# Shaping a nanobody against a bacterial response regulatory domain

The starting design is a 124-residue nanobody that sits against helices and neighbouring loops of its target, a bacterial response regulatory domain-containing protein.

Target sequence: MAASTKKILLVEDDRFLRRACEASLRQRGFTVVPAMDGEEGLRLARSETPDLILLDLLMPRLPGIEVLRALKADGATKNIPVLVLSNSSREQDVAEVMELGAVDYWVKANLSLKELSERVVRLLGG

Starting nanobody: QVQLQESGGGLVQAGGSLRLSCAASEHFFSGGILGWFRQAPGKEREFVAAIFRSDGSTYYADSVKGRFTISRDNAKRTQYLQMSSLKPEDTAVYYCAAFGLRTSDGSRTDSTYWGQGTQVTVSS

Computed backbone of the complex, before any changes:
């Protein structure tokens, strides 16, 4: 709905990066639901039905690639677009993520939240 | 190992100003995110401000917008938080933070480095 705020699930364990991304996305008008680890991310994807998931692959305990696999295997969440954030630029890692059904892969090396926010706007409203 | 050191804290009257500084010990800032958090007694550490080195964009918590300004001086490997129109509610320990710093071996960390904190006390 054009008057409805789009909801983003942000799955990121690092408190600084998570809070900075939240602030940026909220300033752009999005509702942001934060998740501090992969298990919380999976649960909130089902209960909050977000319009987009931002998923960091580099998380302790539950690798983000397994979170992505679980999201795409579950009928309740498989159609939610997932934009992956990762430090890796290895072609094998990118190929695996895209094959699993992510809509985009973003290397975090020189992350610009302005550019990320613009990409999110394009993905959600095009 | 990167270490961050805050300075510039102290006691200031309401309505006053302070400038906090944060210096990195061994590595120059190359990309990444620089920022500040604060922690009041009995509360969780809360986000204050961030600056993205790649495009210079800045972000602030609602409680400090218009009063605080984050900036950096790459030549000195230092970031600053200029605080104006201070309120007693701004009393806290202020921590600087950095994410994505390049280590001495050329790799980039995917974790946040925190400073030790500097006390800011705003009296009425």
């Amino acid at each position: 709905m054009a008057a409805s705020t789009k909801k983003i699930l942000l799955v990121e364990d690092d408190r600084f990066l998570r809070r900075a991304c939240e602030a940026s996305l909220r300033q752009r008008g999005f509702t942001v639901v934060p998740a501090m680890d992969g298990e919380e991310g999976l649960r909130l994807a089902r209960s909050e039905t977000p319009d987009l998931i931002l998923l960091d692959l580099l998380m302790p305990r539950l690798p983000g690639i397994e979170v992505l696999r679980a999201l795409k295997a579950d009928g309740a969440t498989k159609n939610i677009p997932v934009l992956v954030l990762s430090n890796s630029s290895r072609e094998q890692d990118v190929a695996e993520v895209m094959e699993l059904g992510a809509v985009d892969y973003w290397v975090k090396a020189n992350l610009s939240l302005k550019e990320l926010s613009e990409r999110v706007v394009r993905l959600l409203g095009g | 190992q990167v270490q961050l050191q805050e300075s510039g804290g102290g006691l200031v009257q309401a309505g006053g100003s302070l400038r906090l500084s944060c210096a990195a010990s061994e590595h120059f800032f190359s990309g990444g995110i620089l920022g500040w958090f604060r922690q009041a007694p009995g509360k969780e550490r809360e986000f204050v401000a961030a600056i993205f080195r790649s495009d210079g964009s800045t972000y602030y918590a609602d409680s400090v917008k218009g009063r605080f300004t984050i900036s950096r001086d790459n030549a000195k490997r230092t970031q600053y938080l200029q605080m104006s129109s201070l309120k007693p509610e701004d009393t806290a320990v202020y921590y600087c933070a950095a994410f994505g710093l390049r280590t001495s071996d050329g790799s980039r960390t995917d974790s946040t480095y925190w400073g030790q904190g500097t006390q800011v006390t705003v009296s009425s």

Numbering runs sequentially along each chain, with no antibody scheme. Binder I33, F37, A50, A97, F99 and T112 surround target F16, while binder F47, F52 and Y59 lie farther along the same helical face. In the binder's CDR3 loop, D110 forms a salt bridge with target K108.

The structures and binding effects here, however plausible, are computed predictions, not measurements. Each round makes changes to the working design, the best binder so far.

## Around target F16 and along the helical face

Problem 1. What consequence does F to Y at position 99 have for predicted binding?

Solution. Predicted binding becomes stronger. Binder F99 rests against target F16. Tyrosine keeps that contact, reaches target L17 and hydrogen-bonds to target K108. A ring tipped with a hydroxyl seems to suit this spot, where a nonpolar patch meets a charged side chain. Y99 enters the working design.

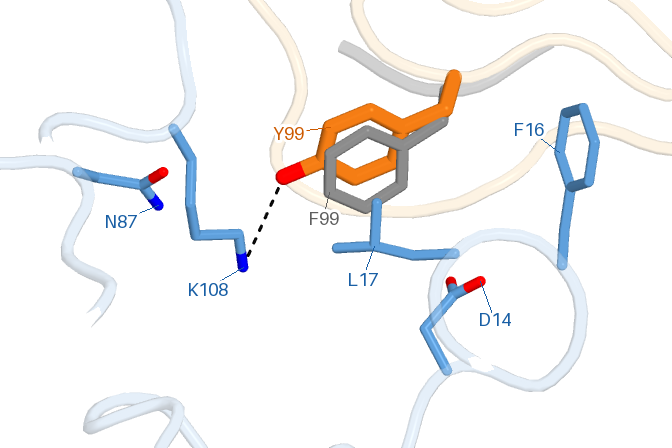
F to Y at position 99, with the old side chain gray, the new one orange, and target F16, L17 and K108 among the residues in blue. Throughout, dashed lines are the polar contacts of just the one model drawn; the text follows the consensus of the predictions, so the two can differ.

Problem 2. Should I prioritize a binder with G to Y at position 31, G to V at position 35 and Y to T at position 59?

Solution. No; predicted binding falls sharply. Before the changes, binder G31 has no lasting contact, G35 grazes target F16, and Y59 lies across target A23, S24, Q27 and L113, hydrogen-bonding to S24. The variant cannot be placed reliably. Threonine may cover too little of the helix, or valine may crowd target F16, but this round cannot separate the causes.

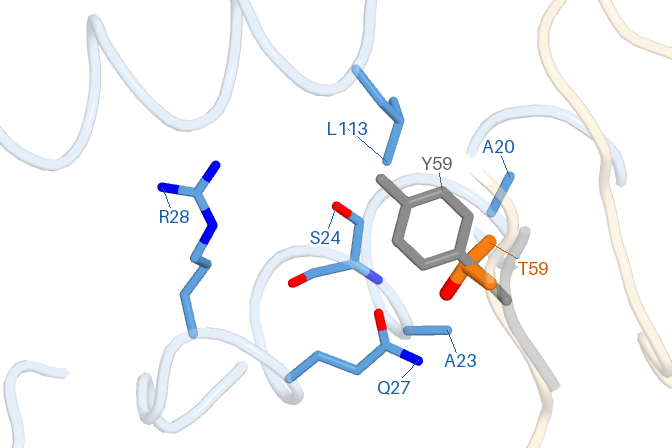
Y to T at position 59, beside target A23, S24, Q27 and L113.

Problem 3. Would L to I at position 34 with A to F at position 97 be a gain or a loss?

Solution. A large predicted loss. Binder L34 only brushes target F16, whereas A97 sits directly against it. No dependable binding arrangement emerges afterward. A phenyl ring at position 97 could compete for the space that target F16 occupies, though neither change is tested alone.

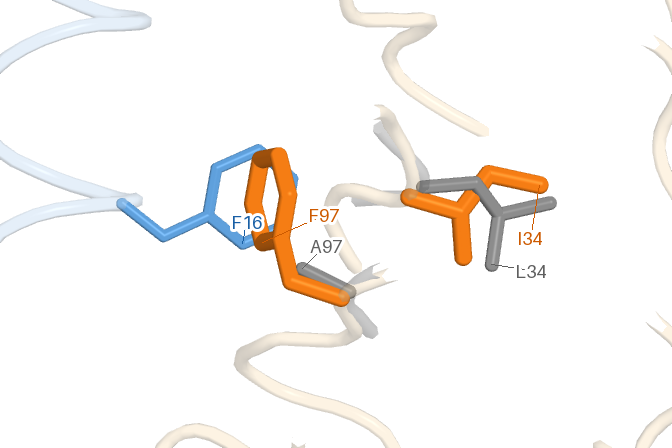
A to F at position 97 and L to I at position 34, laid onto the earlier design's pose beside target F16.

Problem 4. I only have budget for variants expected to improve binding. Does Y to W at position 59 with D to M at position 110 qualify?

Solution. It doesn't; predicted binding goes far down. Binder Y59 spans the helical face, and D110 holds target N87 by a hydrogen bond and K108 by a salt bridge. The new contacts are uncertain, but methionine cannot supply that charge, and tryptophan may fit the helix poorly.

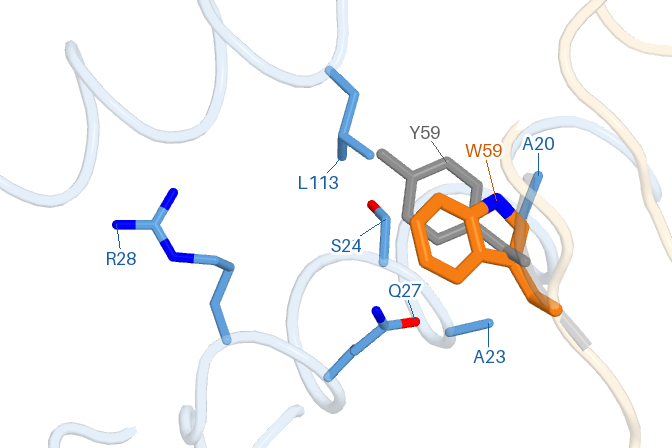
Y to W at position 59, near target A23, S24, Q27 and L113.

Problem 5. What does Y to D at position 99 do to modelled binding?

Solution. Modelled binding becomes much weaker. The change removes the ring that meets target F16 and L17, along with the hydroxyl bonded to target K108, and leaves no trustworthy pose. Aspartate could in principle pair with lysine, but it is short, and burying its charge beside nonpolar residues is probably costly.

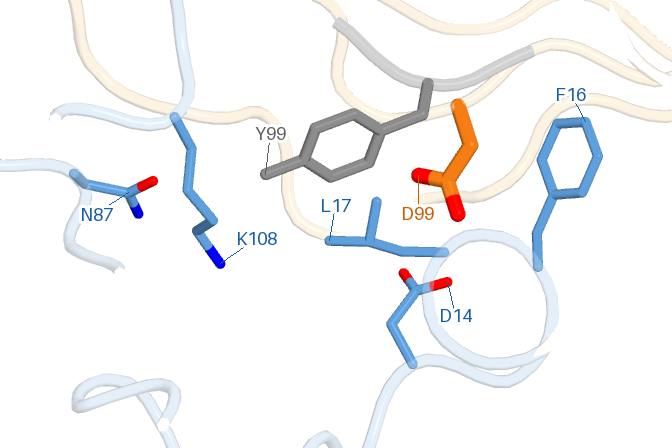
Y to D at position 99, with target D14, F16, L17 and K108.

Problem 6. Does I to V at position 33 with D to N at position 55 deserve priority?

Solution. No; expected binding drops steeply. In the working design, I33 touches target F16 and D55 hydrogen-bonds to target S112. Valine is slightly smaller and asparagine can still form hydrogen bonds, so both changes look mild. With the variant's placement unresolved, the contacts do not explain so large a drop.

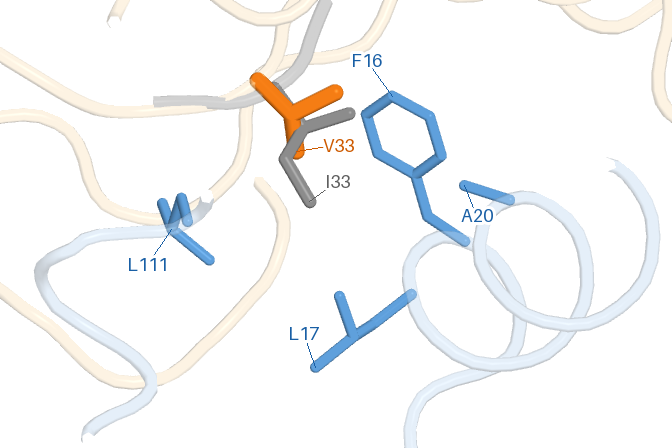
I to V at position 33, beside target F16, L17, A20 and L111.

Problem 7. Is I to L at position 33 with T to P at position 112 a gain or a loss?

Solution. A heavy loss in computed binding. Binder I33 and T112 both touch target F16, and T112 hydrogen-bonds to target D14 through its side chain and backbone. The variant has no credible docking position. Proline lacks both a hydroxyl and a backbone NH, making it a plausible cause, though this pairing cannot prove it.

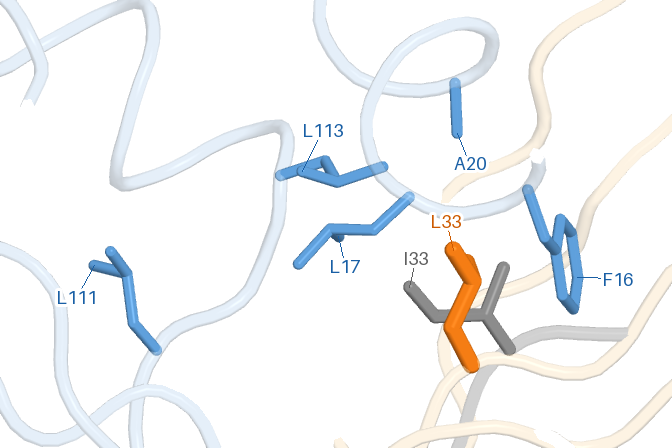
I to L at position 33, with target F16, L17 and L113.

## The target's loops and the edge of the helical face

Problem 8. On a budget reserved for predicted improvements, does Y to I at position 99 with D to N at position 110 qualify?

Solution. It doesn't; predicted binding is far weaker. Binder Y99 and D110 both engage target K108, and Y99 also covers target F16 and L17. Where the replacements sit is unclear. Isoleucine gives up the ring and hydroxyl, asparagine gives up the charge, and either could matter.

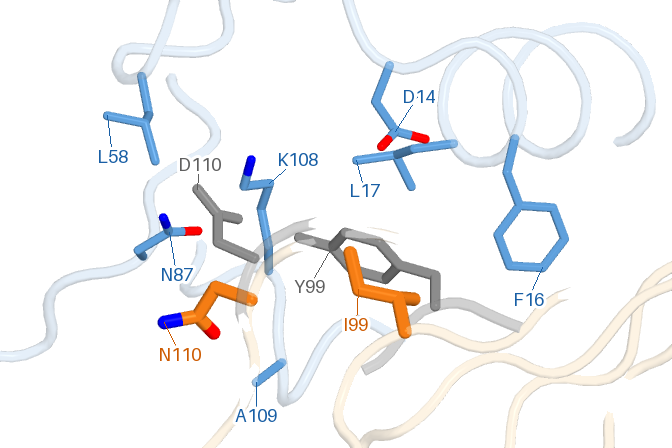
Y to I at position 99 and D to N at position 110, near target F16, L17, N87 and K108.

Problem 9. What consequence follows from G to Y at position 31 with R to S at position 108?

Solution. Essentially none; predicted binding is about the same, and neither change is kept. Binder position 31 goes from no lasting contact to skimming target A109, while position 108 lets go of that residue. Elsewhere, binder F37 leaves target R19, binder W114 leaves target F16, and binder T112 loses its backbone bond to target D14. The arginine appears dispensable, and Y31 alone seems unlikely to explain round 2.

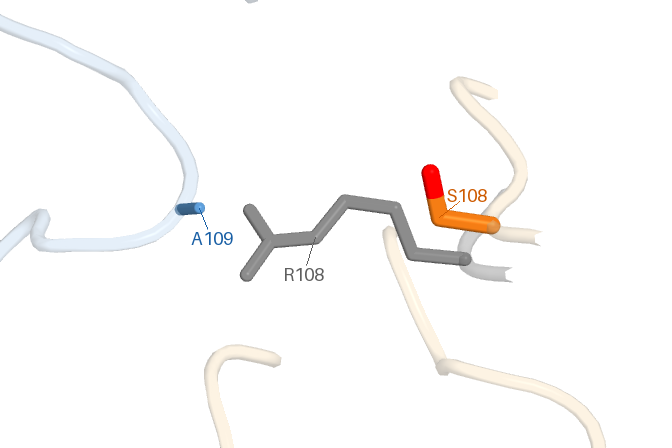
R to S at position 108, beside target A109.

Problem 10. Should I prioritize D to V at position 110?

Solution. No; modelled binding falls. Valine rests on target A109 but forfeits the hydrogen bond to target N87 and the salt bridge to K108. Binder I33 gains target L111, while binder R108 loses target A109 and binder T112 loses its backbone bond to target D14. This single change suggests that nonpolar contact cannot replace aspartate's polar partnerships, consistent with rounds 4 and 8.

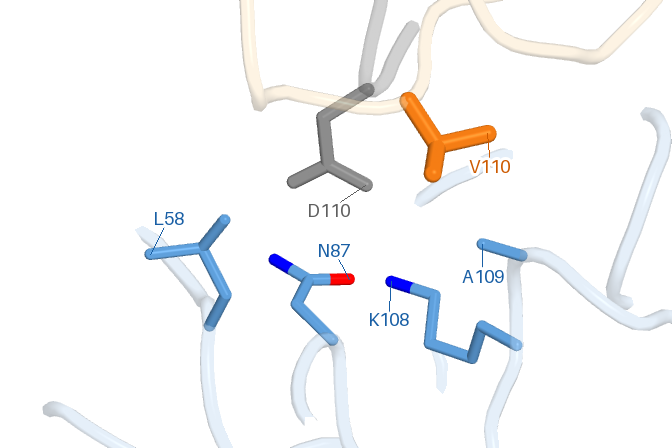
D to V at position 110, with target L58, N87, K108 and A109.

Problem 11. Would F to E at position 52 with R to S at position 108 be a gain or a loss?

Solution. A large predicted gain. Binder F52, in CDR2, leans on target A20 and L113. Glutamate instead lies against target S112 and L113, hydrogen-bonding to S112 and to the backbone of target L113 and K114. Backbone NH groups exposed at the start of a helix are natural partners for a carboxylate, which probably explains the fit.

Nearby, binder I33 reaches target L113 and binder Y59 bonds to the backbone of target K114, while binder D55 releases target S112. Position 108 again loses target A109. Because that serine also appears in the neutral round 9, glutamate is the likelier driver, though it is not tested alone. Both changes join the working design.

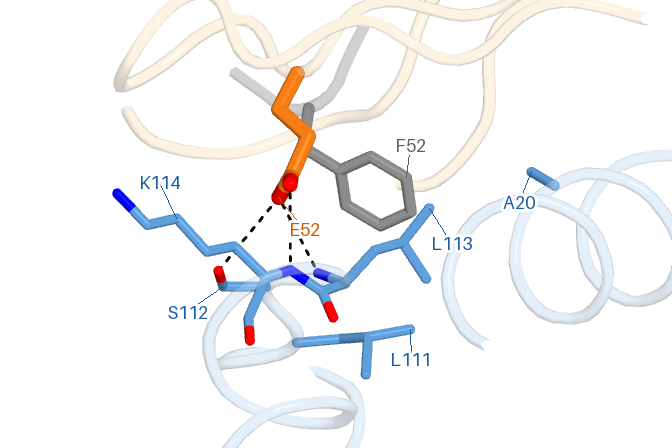
F to E at position 52, near target A20, S112, L113 and K114.

Problem 12. If I can afford only expected gains, does Y to D at position 59 qualify?

Solution. It doesn't; expected binding goes down sharply. Binder Y59 covers target A23, S24, Q27 and L113 and bonds to the backbone of target K114. Aspartate retains only the contact with target S24. The position appears to need tyrosine's breadth and reach to bridge these helical segments.

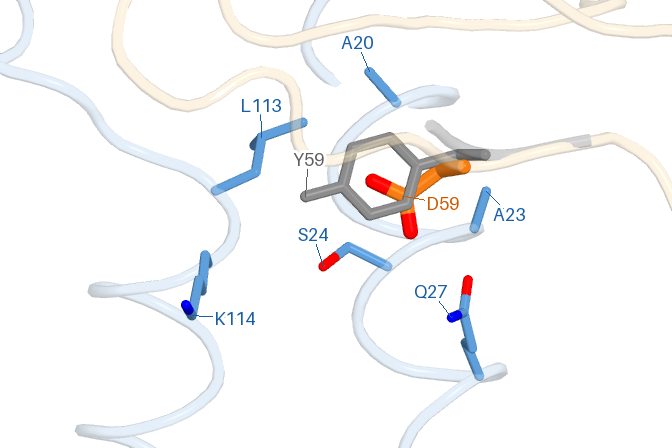
Y to D at position 59, with target A23, S24, L113 and K114.

## The pocket for target F16 and its flanks

Problem 13. What is the consequence of I to L at position 33, L to V at position 101 and T to R at position 103?

Solution. Computed binding becomes stronger. Binder L33 keeps target F16 and L113 and adds L17. Positions 101 and 103, previously without stable contacts, now engage a loop: V101 meets target K108 and A109, while R103 lies on target A109 and hydrogen-bonds to target N110. Binder D110 loses some close contact with target N87.

Fuller nonpolar packing and a wider CDR3 footprint may both contribute, and all three changes enter the working design. Leucine's presence here also points toward proline as the trouble in round 7, although the background differs.

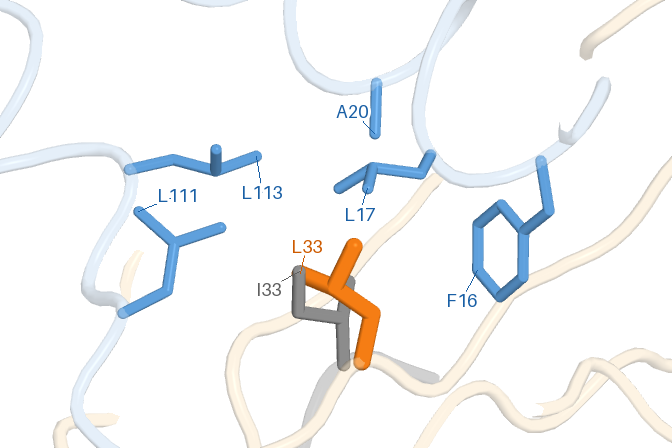
I to L at position 33, beside target F16, L17, A20 and L113.

Problem 14. Should I give priority to G to A at position 31, L to F at position 34 and S to N at position 108?

Solution. No; predicted binding falls. Position 31 loses its faint touch on target A109, and position 34 still only grazes target F16. Binder S108, by now hydrogen-bonded to the backbone of target N87, gives way to an asparagine bonded to the backbone of target A109. Binder T112 gains a backbone bond to target D14, but binder V101 leaves target K108 and A109. Disturbed CDR3 packing may be the cost, with no single change identifiable as its source.

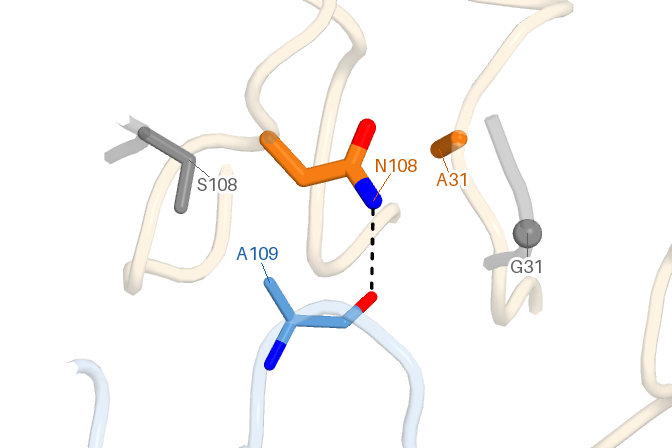
S to N at position 108 and G to A at position 31 near target A109, with the old binder laid onto the new pose.

Problem 15. Would G to F at position 35, A to T at position 50 and S to T at position 57 amount to a gain or a loss?

Solution. A large loss in modelled binding. Beforehand, binder A50 sits against target F16, G35 brushes the same ring, and S57 lightly touches target K114. Afterward, no convincing complex emerges. As in round 3, enlarging small residues around target F16 may fill its pocket, though the individual effects are unknown.

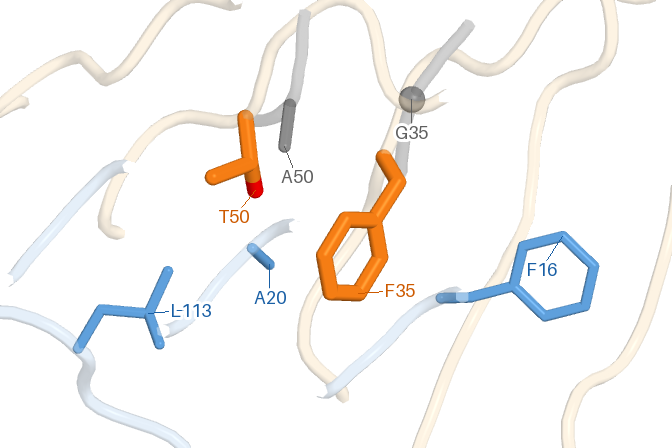
A to T at position 50 and G to F at position 35, with target F16, A20 and L113.

Problem 16. My budget covers only predicted improvements. Does Y to D at position 59 with R to Y at position 103 qualify?

Solution. It doesn't; predicted binding goes down. Binder D59 again touches only target S24, and Y103 gives up arginine's hold on target A109 and N110. Binder E52 loses its packing against target L113 and its bond to the K114 backbone, and binder V101 leaves target K108. New contacts from binder D55, S57 and Y99 to target S112, K114 and K108, respectively, apparently fail to compensate for loosening both flanks.

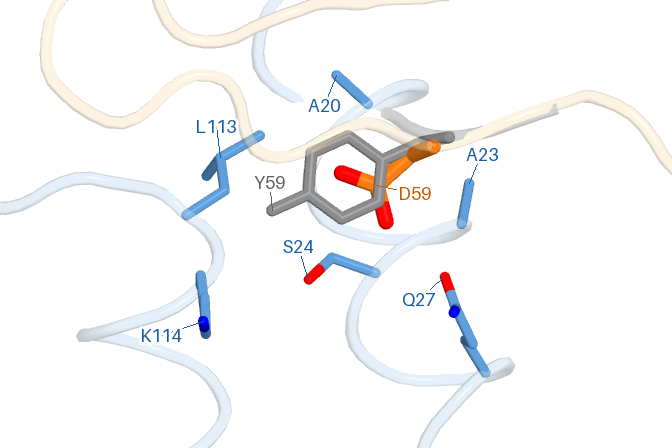
Y to D at position 59, near target S24, Q27, L113 and K114.

Problem 17. What happens to computed binding with S to T at position 30, L to T at position 34 and R to M at position 103?

Solution. Computed binding becomes weaker, so the working design stands. Position 30 loses a glancing contact with target A109, and position 34 remains at the margin of target F16. Binder M103 keeps neither arginine's contact with target A109 nor its bond to N110. As in round 14, binder V101 disengages while T112 gains a backbone bond to target D14. Together with round 16, this suggests that a long hydrogen-bond donor suits position 103, although neither round isolates it.

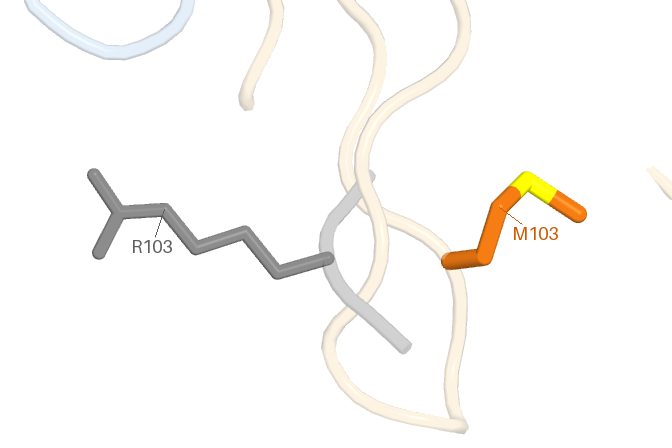
R to M at position 103, with the old binder laid onto the new pose and no target residue near enough to draw.

## The whole interface

The best design comes from round 13. It has a confidently modelled interface and is predicted to bind far better than the start, carrying L33, E52, Y99, V101, R103 and S108 as its new residues.

Final nanobody: QVQLQESGGGLVQAGGSLRLSCAASEHFFSGGLLGWFRQAPGKEREFVAAIERSDGSTYYADSVKGRFTISRDNAKRTQYLQMSSLKPEDTAVYYCAAYGVRRSDGSSTDSTYWGQGTQVTVSS

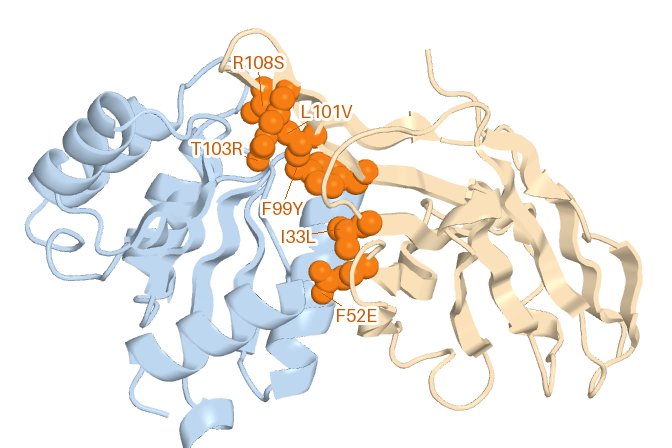
The final complex, with the target pale blue, the binder pale orange and side chains that differ from the start as orange spheres.

The predictions favor a roomy nonpolar pocket for target F16, lined by binder L33, F37, Y99 and W114, with small residues at positions 35, 50 and 97. Tyrosine is the best residue tried at position 99, although its bond to target K108 is absent from the final model.

On one flank, they favor binder E52 facing the backbone of target L113 and K114, with binder Y59 spanning the helices. On the other, they favor binder D110 paired with target K108 and N87, despite the like charge of target D56 nearby. Evidence from combined changes also supports a compact nonpolar residue at binder position 101, arginine at 103 and threonine at 112.

Designs that follow these predictions should avoid crowding target F16, replacing either interface tyrosine with a short acid, removing the charge at binder position 110, or putting proline where the binder hydrogen-bonds to target D14.